# Side-chain requirements of a minibinder against a Nocardia FCD domain-containing protein

A histidine sat in the middle of the binding site, on a target helix that also offered an asparagine, a valine and several charged side chains. The target was an FCD domain-containing protein from Nocardia, and the binder was a helical miniprotein of 84 residues. All structures and outcomes here were computed, and no affinity was measured.

Target sequence: MTWTELHHRTEIVHTVLARAAIDPNDPALFAGIAELDTLFGGVDGLLRALANRWDNHLRVKLELAEIDGRTPLEAYLELAAEQPALRGLLDAHPAIGQTTRERALAR

Starting binder: GPLPPMTPAERQEAMDRFEREAADISPEEAEEKEREAEQEENPAVRFMFRNAFRYLKENMGKEDPEVLQDRAHEIAQARYRRSQ

Predicted starting complex, target first:
């Protein structure tokens, strides 16, 4: 992956998250995005990348919570409060990309 | 004085900027970006960017780049919160 591809992937993520912040159930949430197929392998690939983004952030929060004496639930709730658009999008699209650990914590 | 608090919107904007800048750098540029962070007018943004790019510099090559950027983000935010 080139730095140009990484830049374009980041812009797509920010575009979709901005739309999800307004309405995570927007039927046009993924519409009109050039290179979505090439850079992510389609909507399913983008959803997997977004789930992976959530997991990366949660993993660090869990590490810090252990050090700070906070519970895993507190770490999860903190991330949900910080990134409500990402959480809302993933809740609205519980596709194959949602991890088992993420689903277990959400319960 | 102590670092100014940021609103949720200001923190989101700062994080979006960090992600765009991190996506445009080579591993060797992270040290330069850390030094360039001192030019930020907002002291809270300056602190967060310095810590985020320092983390990238220190850990470059150890993780997948997207994972490393997400970790740098969280580490910088944690340090900012502790400085409050």

Each variant carried one mutation and was compared with the baseline, the best design up to that point.

## Binder helix 4 at target H57

In simulations of the complex, the D70->E variant bound far less favorably than the baseline. Binder D70, in helix 4, had hydrogen bonded to and packed against target N56 and H57. With glutamate, no reliable binding arrangement emerged. The charge was unchanged, which suggested that the extra methylene group was hard to accommodate.

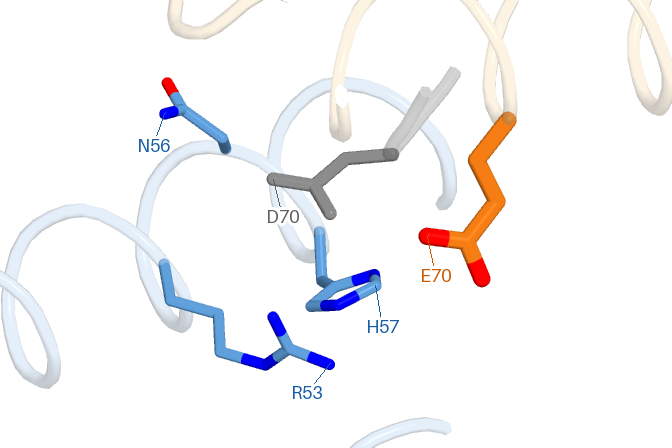
D70->E near target R53, N56 and H57, with the old side chain in gray, the new one in orange and target residues in blue. Dashes in these pictures mark polar contacts in a single prediction; the discussion ignores those that don't recur across predictions.

For E74->T, the predicted binding was weaker than the baseline's. Binder E74, a turn further along, had hydrogen bonded to target H57, packed against H57, V60 and K61, and formed a salt bridge with K61. Threonine kept the hydrogen bond and the packing on V60 and K61, but the salt bridge disappeared, a plausible cause of the decline. Elsewhere, binder D24 left target H7, and binder D70 lost its hydrogen bond to H57.

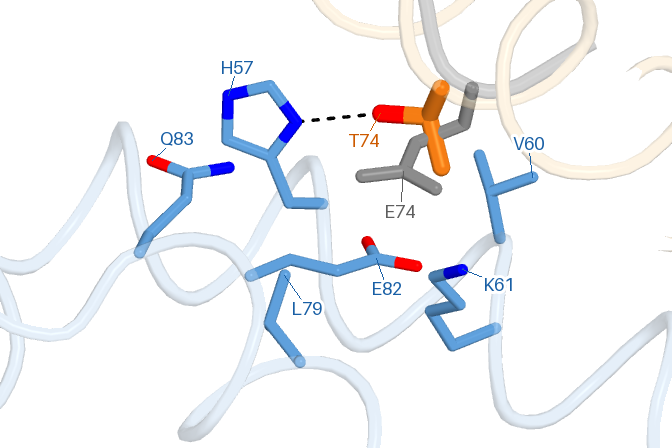
E74->T among target H57, V60, K61 and E82.

Relative to the baseline, E74->K seemed to strongly disfavor complex formation in the model. No dependable placement was found for this variant. Reversing the charge probably replaced attraction to target K61 with repulsion, outweighing any benefit from the nearby acidic E82.

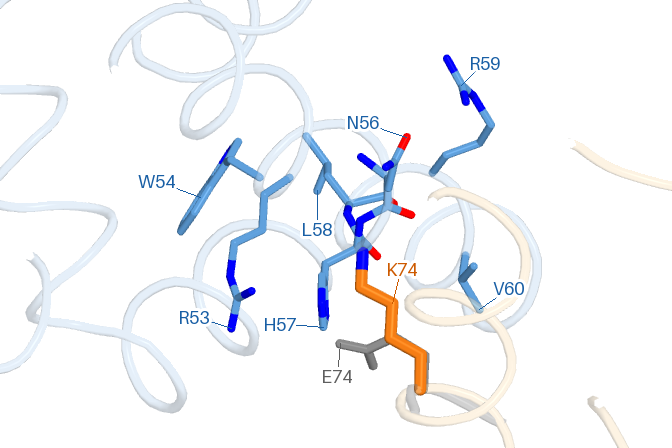
E74->K laid onto the baseline pose, near target N56, H57 and V60.

## The flanks of the site

A23->E was predicted to be highly detrimental to binding. Binder A23, in the loop after helix 1, had rested against target L6 and H7, whereas the variant could not be positioned with confidence. A carboxylate may have been costly to bury where a methyl group had lain.

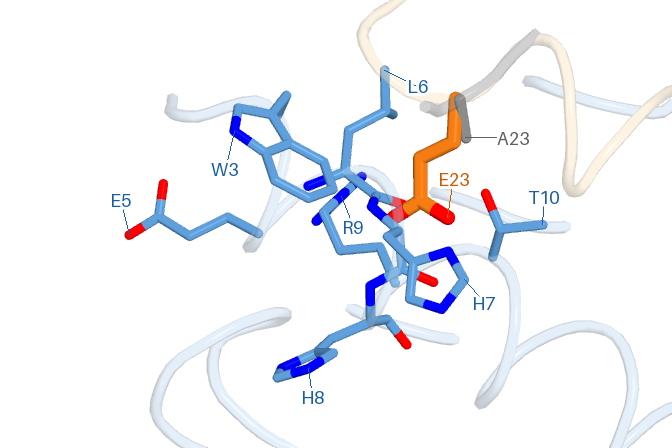
A23->E laid onto the baseline pose, near target W3, L6 and H7.

R71->N rendered the binder much less potent in the calculations. Binder R71, in helix 4, had packed against target V60 and formed a salt bridge with E63. Asparagine still touched V60 and hydrogen bonded to the backbone of target N56, but the salt bridge was gone and the binder sat differently. The short, neutral amide apparently could not replace the long, positive side chain.

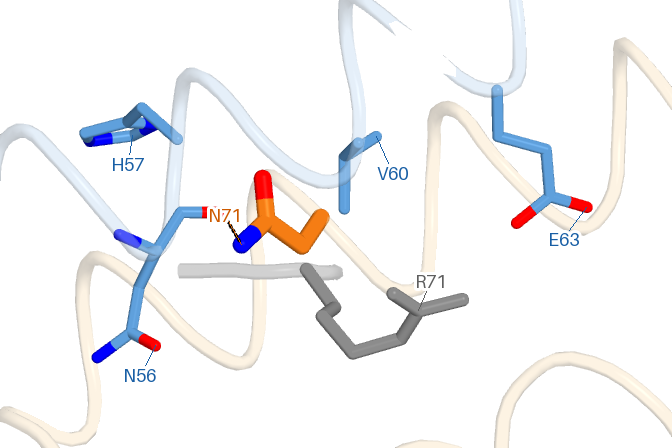
R71->N beside target N56, H57, V60 and E63.

With E19->R, the binder was expected to bind far worse. Binder E19, in helix 1, had hydrogen bonded to target H14 and paired with R53. The variant gave no trustworthy model of the complex, plausibly because one arginine now faced another.

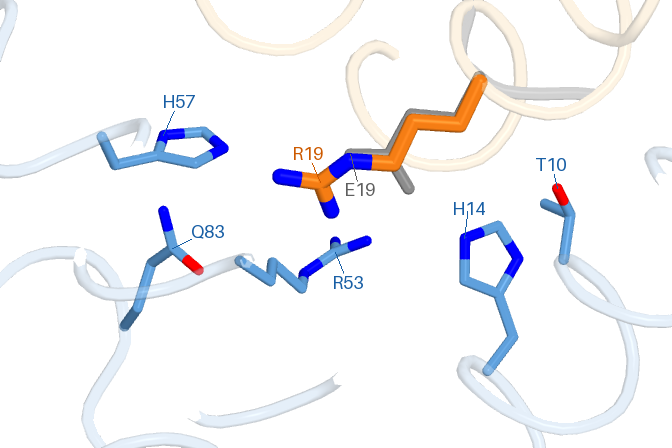
E19->R laid onto the baseline pose, near target H14, R53 and H57.

The simulated R71->A variant bound far less favorably than the baseline. Alanine offered neither a long chain to lay over target V60 nor a charge for E63, and the binder found no convincing position. Asparagine had also lacked the charge, which pointed to the salt bridge as a likely requirement.

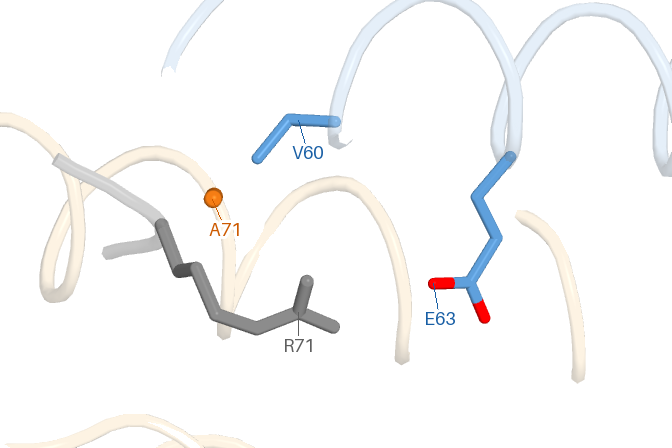
R71->A opposite target V60 and E63.

## The loop after binder helix 1

For I25->L, the predicted binding was far stronger than the baseline's. Binder I25 had made no steady contact with the target, and leucine only grazed target W3. Further away, binder P8 gained packing against target A81 and E82, and binder Q12 against E82. Binder A23 lost its contact with target L6, and D24 left H7. The faint local contact did not explain so large a gain, although moving the side-chain branch may have let the loop and helix 1 settle differently. This variant became the baseline.

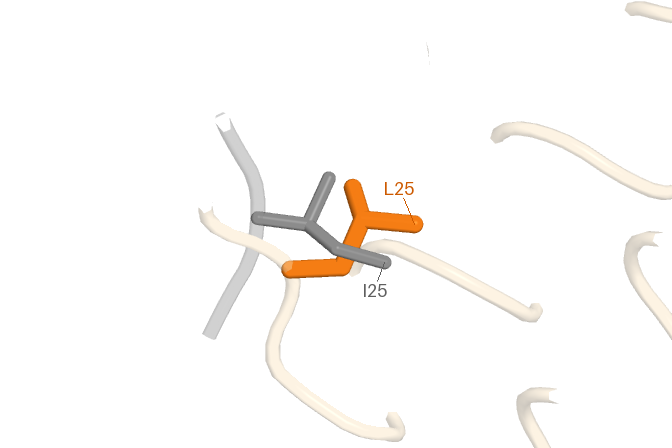
I25->L, with no target residue close enough to be drawn.

Relative to this baseline, A22->T seemed to favor complex formation in the model. Binder A22, in the same loop, had only brushed target W3, whereas threonine packed against it. The larger, branched side chain probably covered more of the indole ring. The mutation was carried forward, giving a baseline with both L25 and T22.

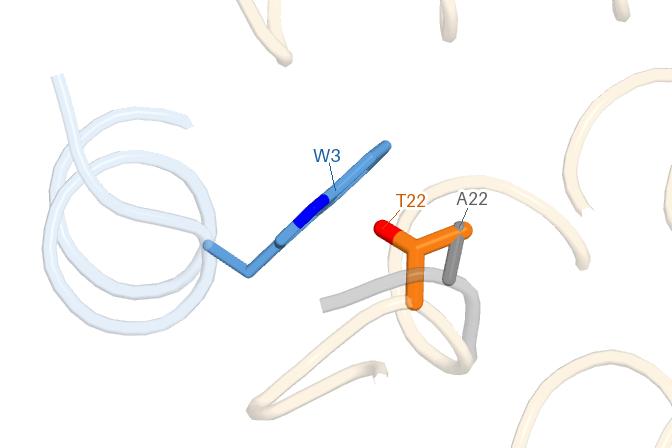
A22->T next to target W3.

## Along binder helices 1 and 4 and the loop

E74->Y was predicted to be strongly detrimental to binding. Tyrosine packed against target V60 and L64 but gave up the glutamate's contacts with H57 and K61. Binder Q77 gained a hydrogen bond to K61, while binder D70 left target N56 and binder R20 lost its hydrogen bond to target H14. The aromatic packing apparently did not compensate for these polar interactions.

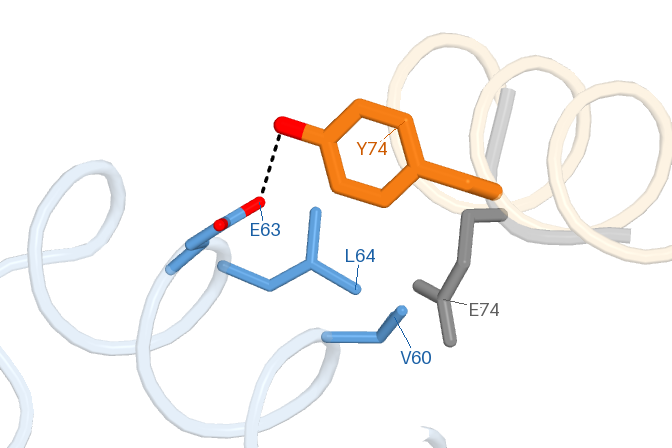
E74->Y near target V60, E63 and L64, with the baseline binder laid onto the new pose.

Q77->L rendered the binder about as potent as before in the calculations. At this helix 4 position, both glutamine and leucine made only marginal contact with target E82. Binder P8 and R11 lost their contacts with E82, and binder Q12 its packing on target Q83, at no evident cost. The baseline was retained.

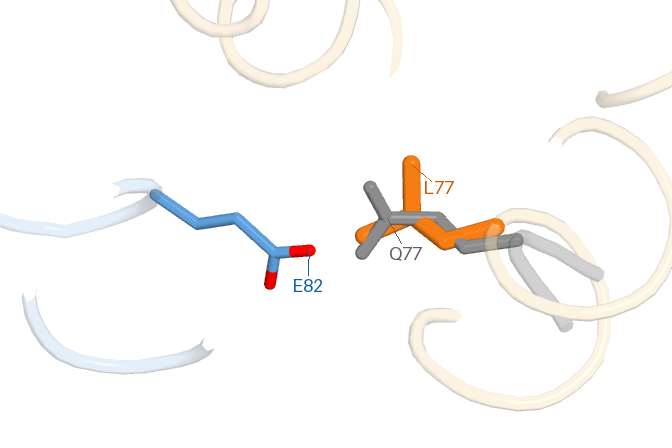
Q77->L near target E82.

With Q12->A, the binder was expected to bind about equally well. Binder Q12, in helix 1, had packed against target E82 and Q83. Alanine kept only the E82 contact, and binder R81 gained packing on target R70. The glutamine's amide therefore seemed dispensable, but the mutation was not adopted.

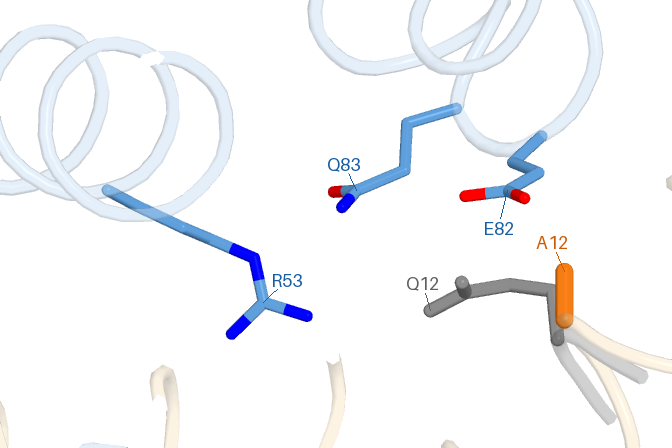
Q12->A near target R53, E82 and Q83.

In simulations, the D70->A variant bound about as favorably as the baseline. Alanine still packed against target N56 and H57, without the aspartate's hydrogen bonds, while binder P65 and Q69 gained contacts with target T2 and W3, respectively. Alongside the glutamate result on the starting design, this suggested that a compact side chain mattered more here than hydrogen bonding. The baseline kept D70.

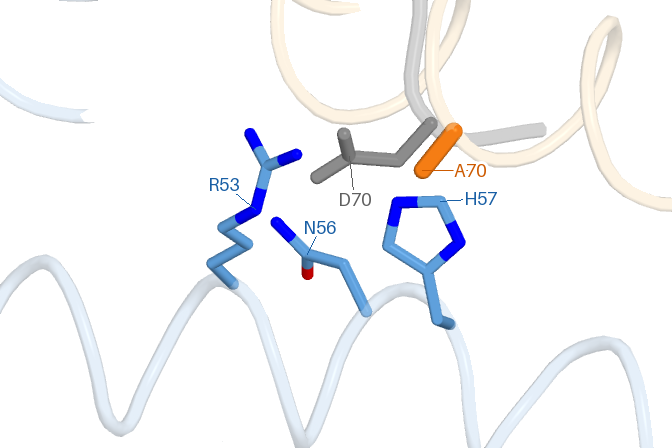
D70->A beside target R53, N56 and H57.

For D16->Q, the predicted binding roughly matched the baseline's. Aspartate and glutamine at this helix 1 position both packed against target H14, so the contact did not appear to need a negative charge. The baseline was left unchanged.

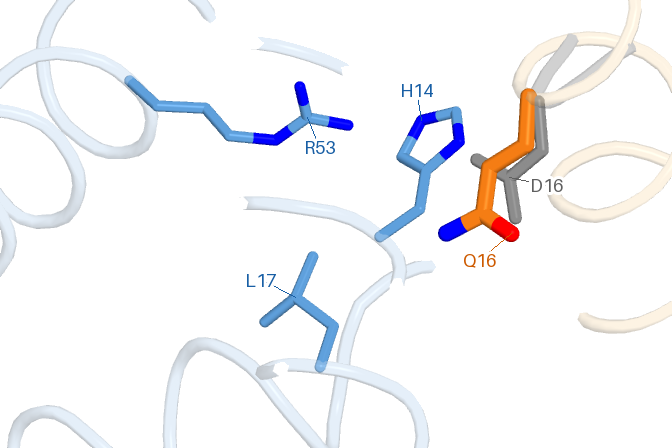
D16->Q near target H14, L17 and R53.

Relative to the baseline, E74->D seemed to strongly disfavor complex formation in the model. Aspartate kept the hydrogen bond to target H57 and the packing on H57 and V60, but it no longer reached K61 and remained near the like charge of target E82. Binder D70 also lost its hydrogen bond to H57. A negative charge was apparently useful here only on a side chain long enough to meet K61.

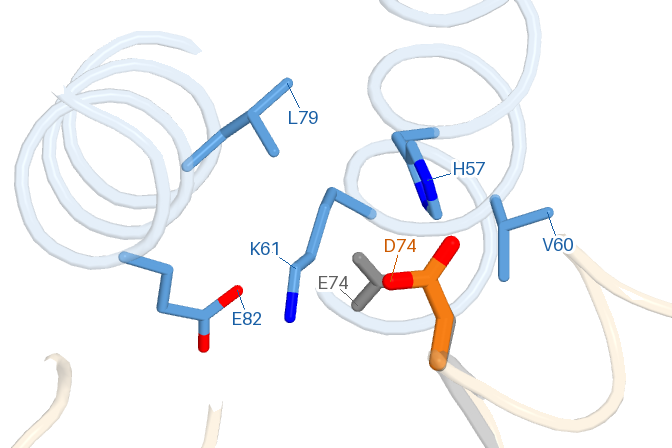
E74->D among target H57, V60, K61 and E82.

A23->W was predicted to be roughly neutral for binding. Tryptophan packed against target H7, as the binder's alanine had. Bulk was tolerated, so the earlier setback with glutamate more likely reflected charge, although that test preceded the changes to this loop. The mutation was not carried forward.

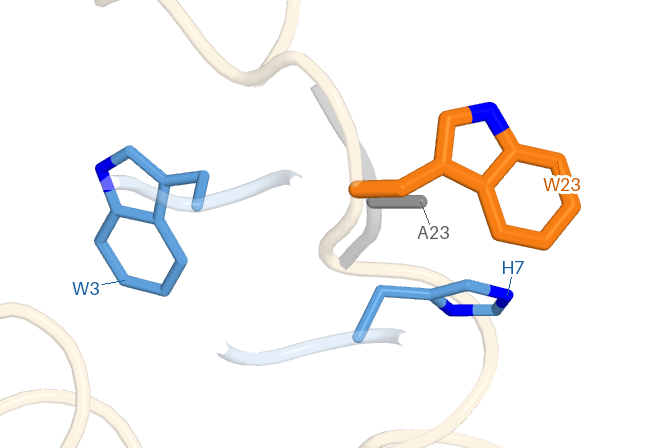
A23->W beside target W3 and H7.

## The interface as a whole

The best design combined I25->L and A22->T. It was predicted to bind far better than the starting design, and its interface was modelled with confidence.

Final binder: GPLPPMTPAERQEAMDRFERETADLSPEEAEEKEREAEQEENPAVRFMFRNAFRYLKENMGKEDPEVLQDRAHEIAQARYRRSQ

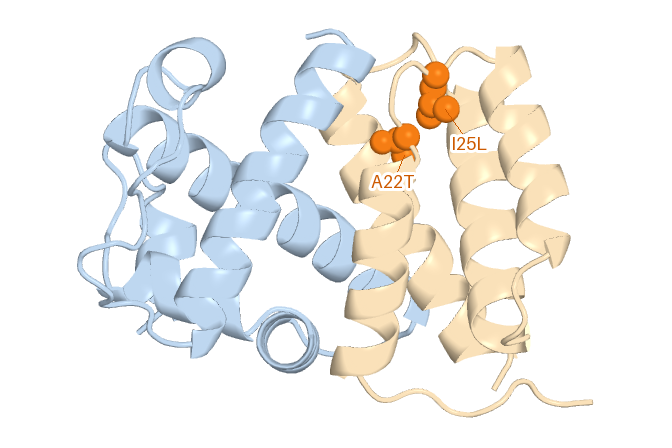
The final complex, with the target in pale blue, the binder in pale orange and the side chains that differ from the start as orange spheres.

The predictions favored keeping three charged binder residues opposite their target partners: E19 with R53 and H14, R71 with E63 and V60, and E74 with K61 and H57. Position 74 appeared to need both the charge and the reach of glutamate, since threonine, lysine, tyrosine and aspartate all fared worse.

They also favored leucine at binder position 25 and threonine at 22. In the final model, both packed against target W3, together with binder L56, M60, P65 and L68. Binder position 70, facing target N56 and H57, suited a compact residue such as aspartate or alanine, while positions 12, 16 and 77 each tolerated the one substitution tested. The changes to avoid, according to the predictions, were glutamate at binder positions 23 or 70, charge reversal at 19 or 74, and side chains at 71 or 74 unable to complete their salt bridges.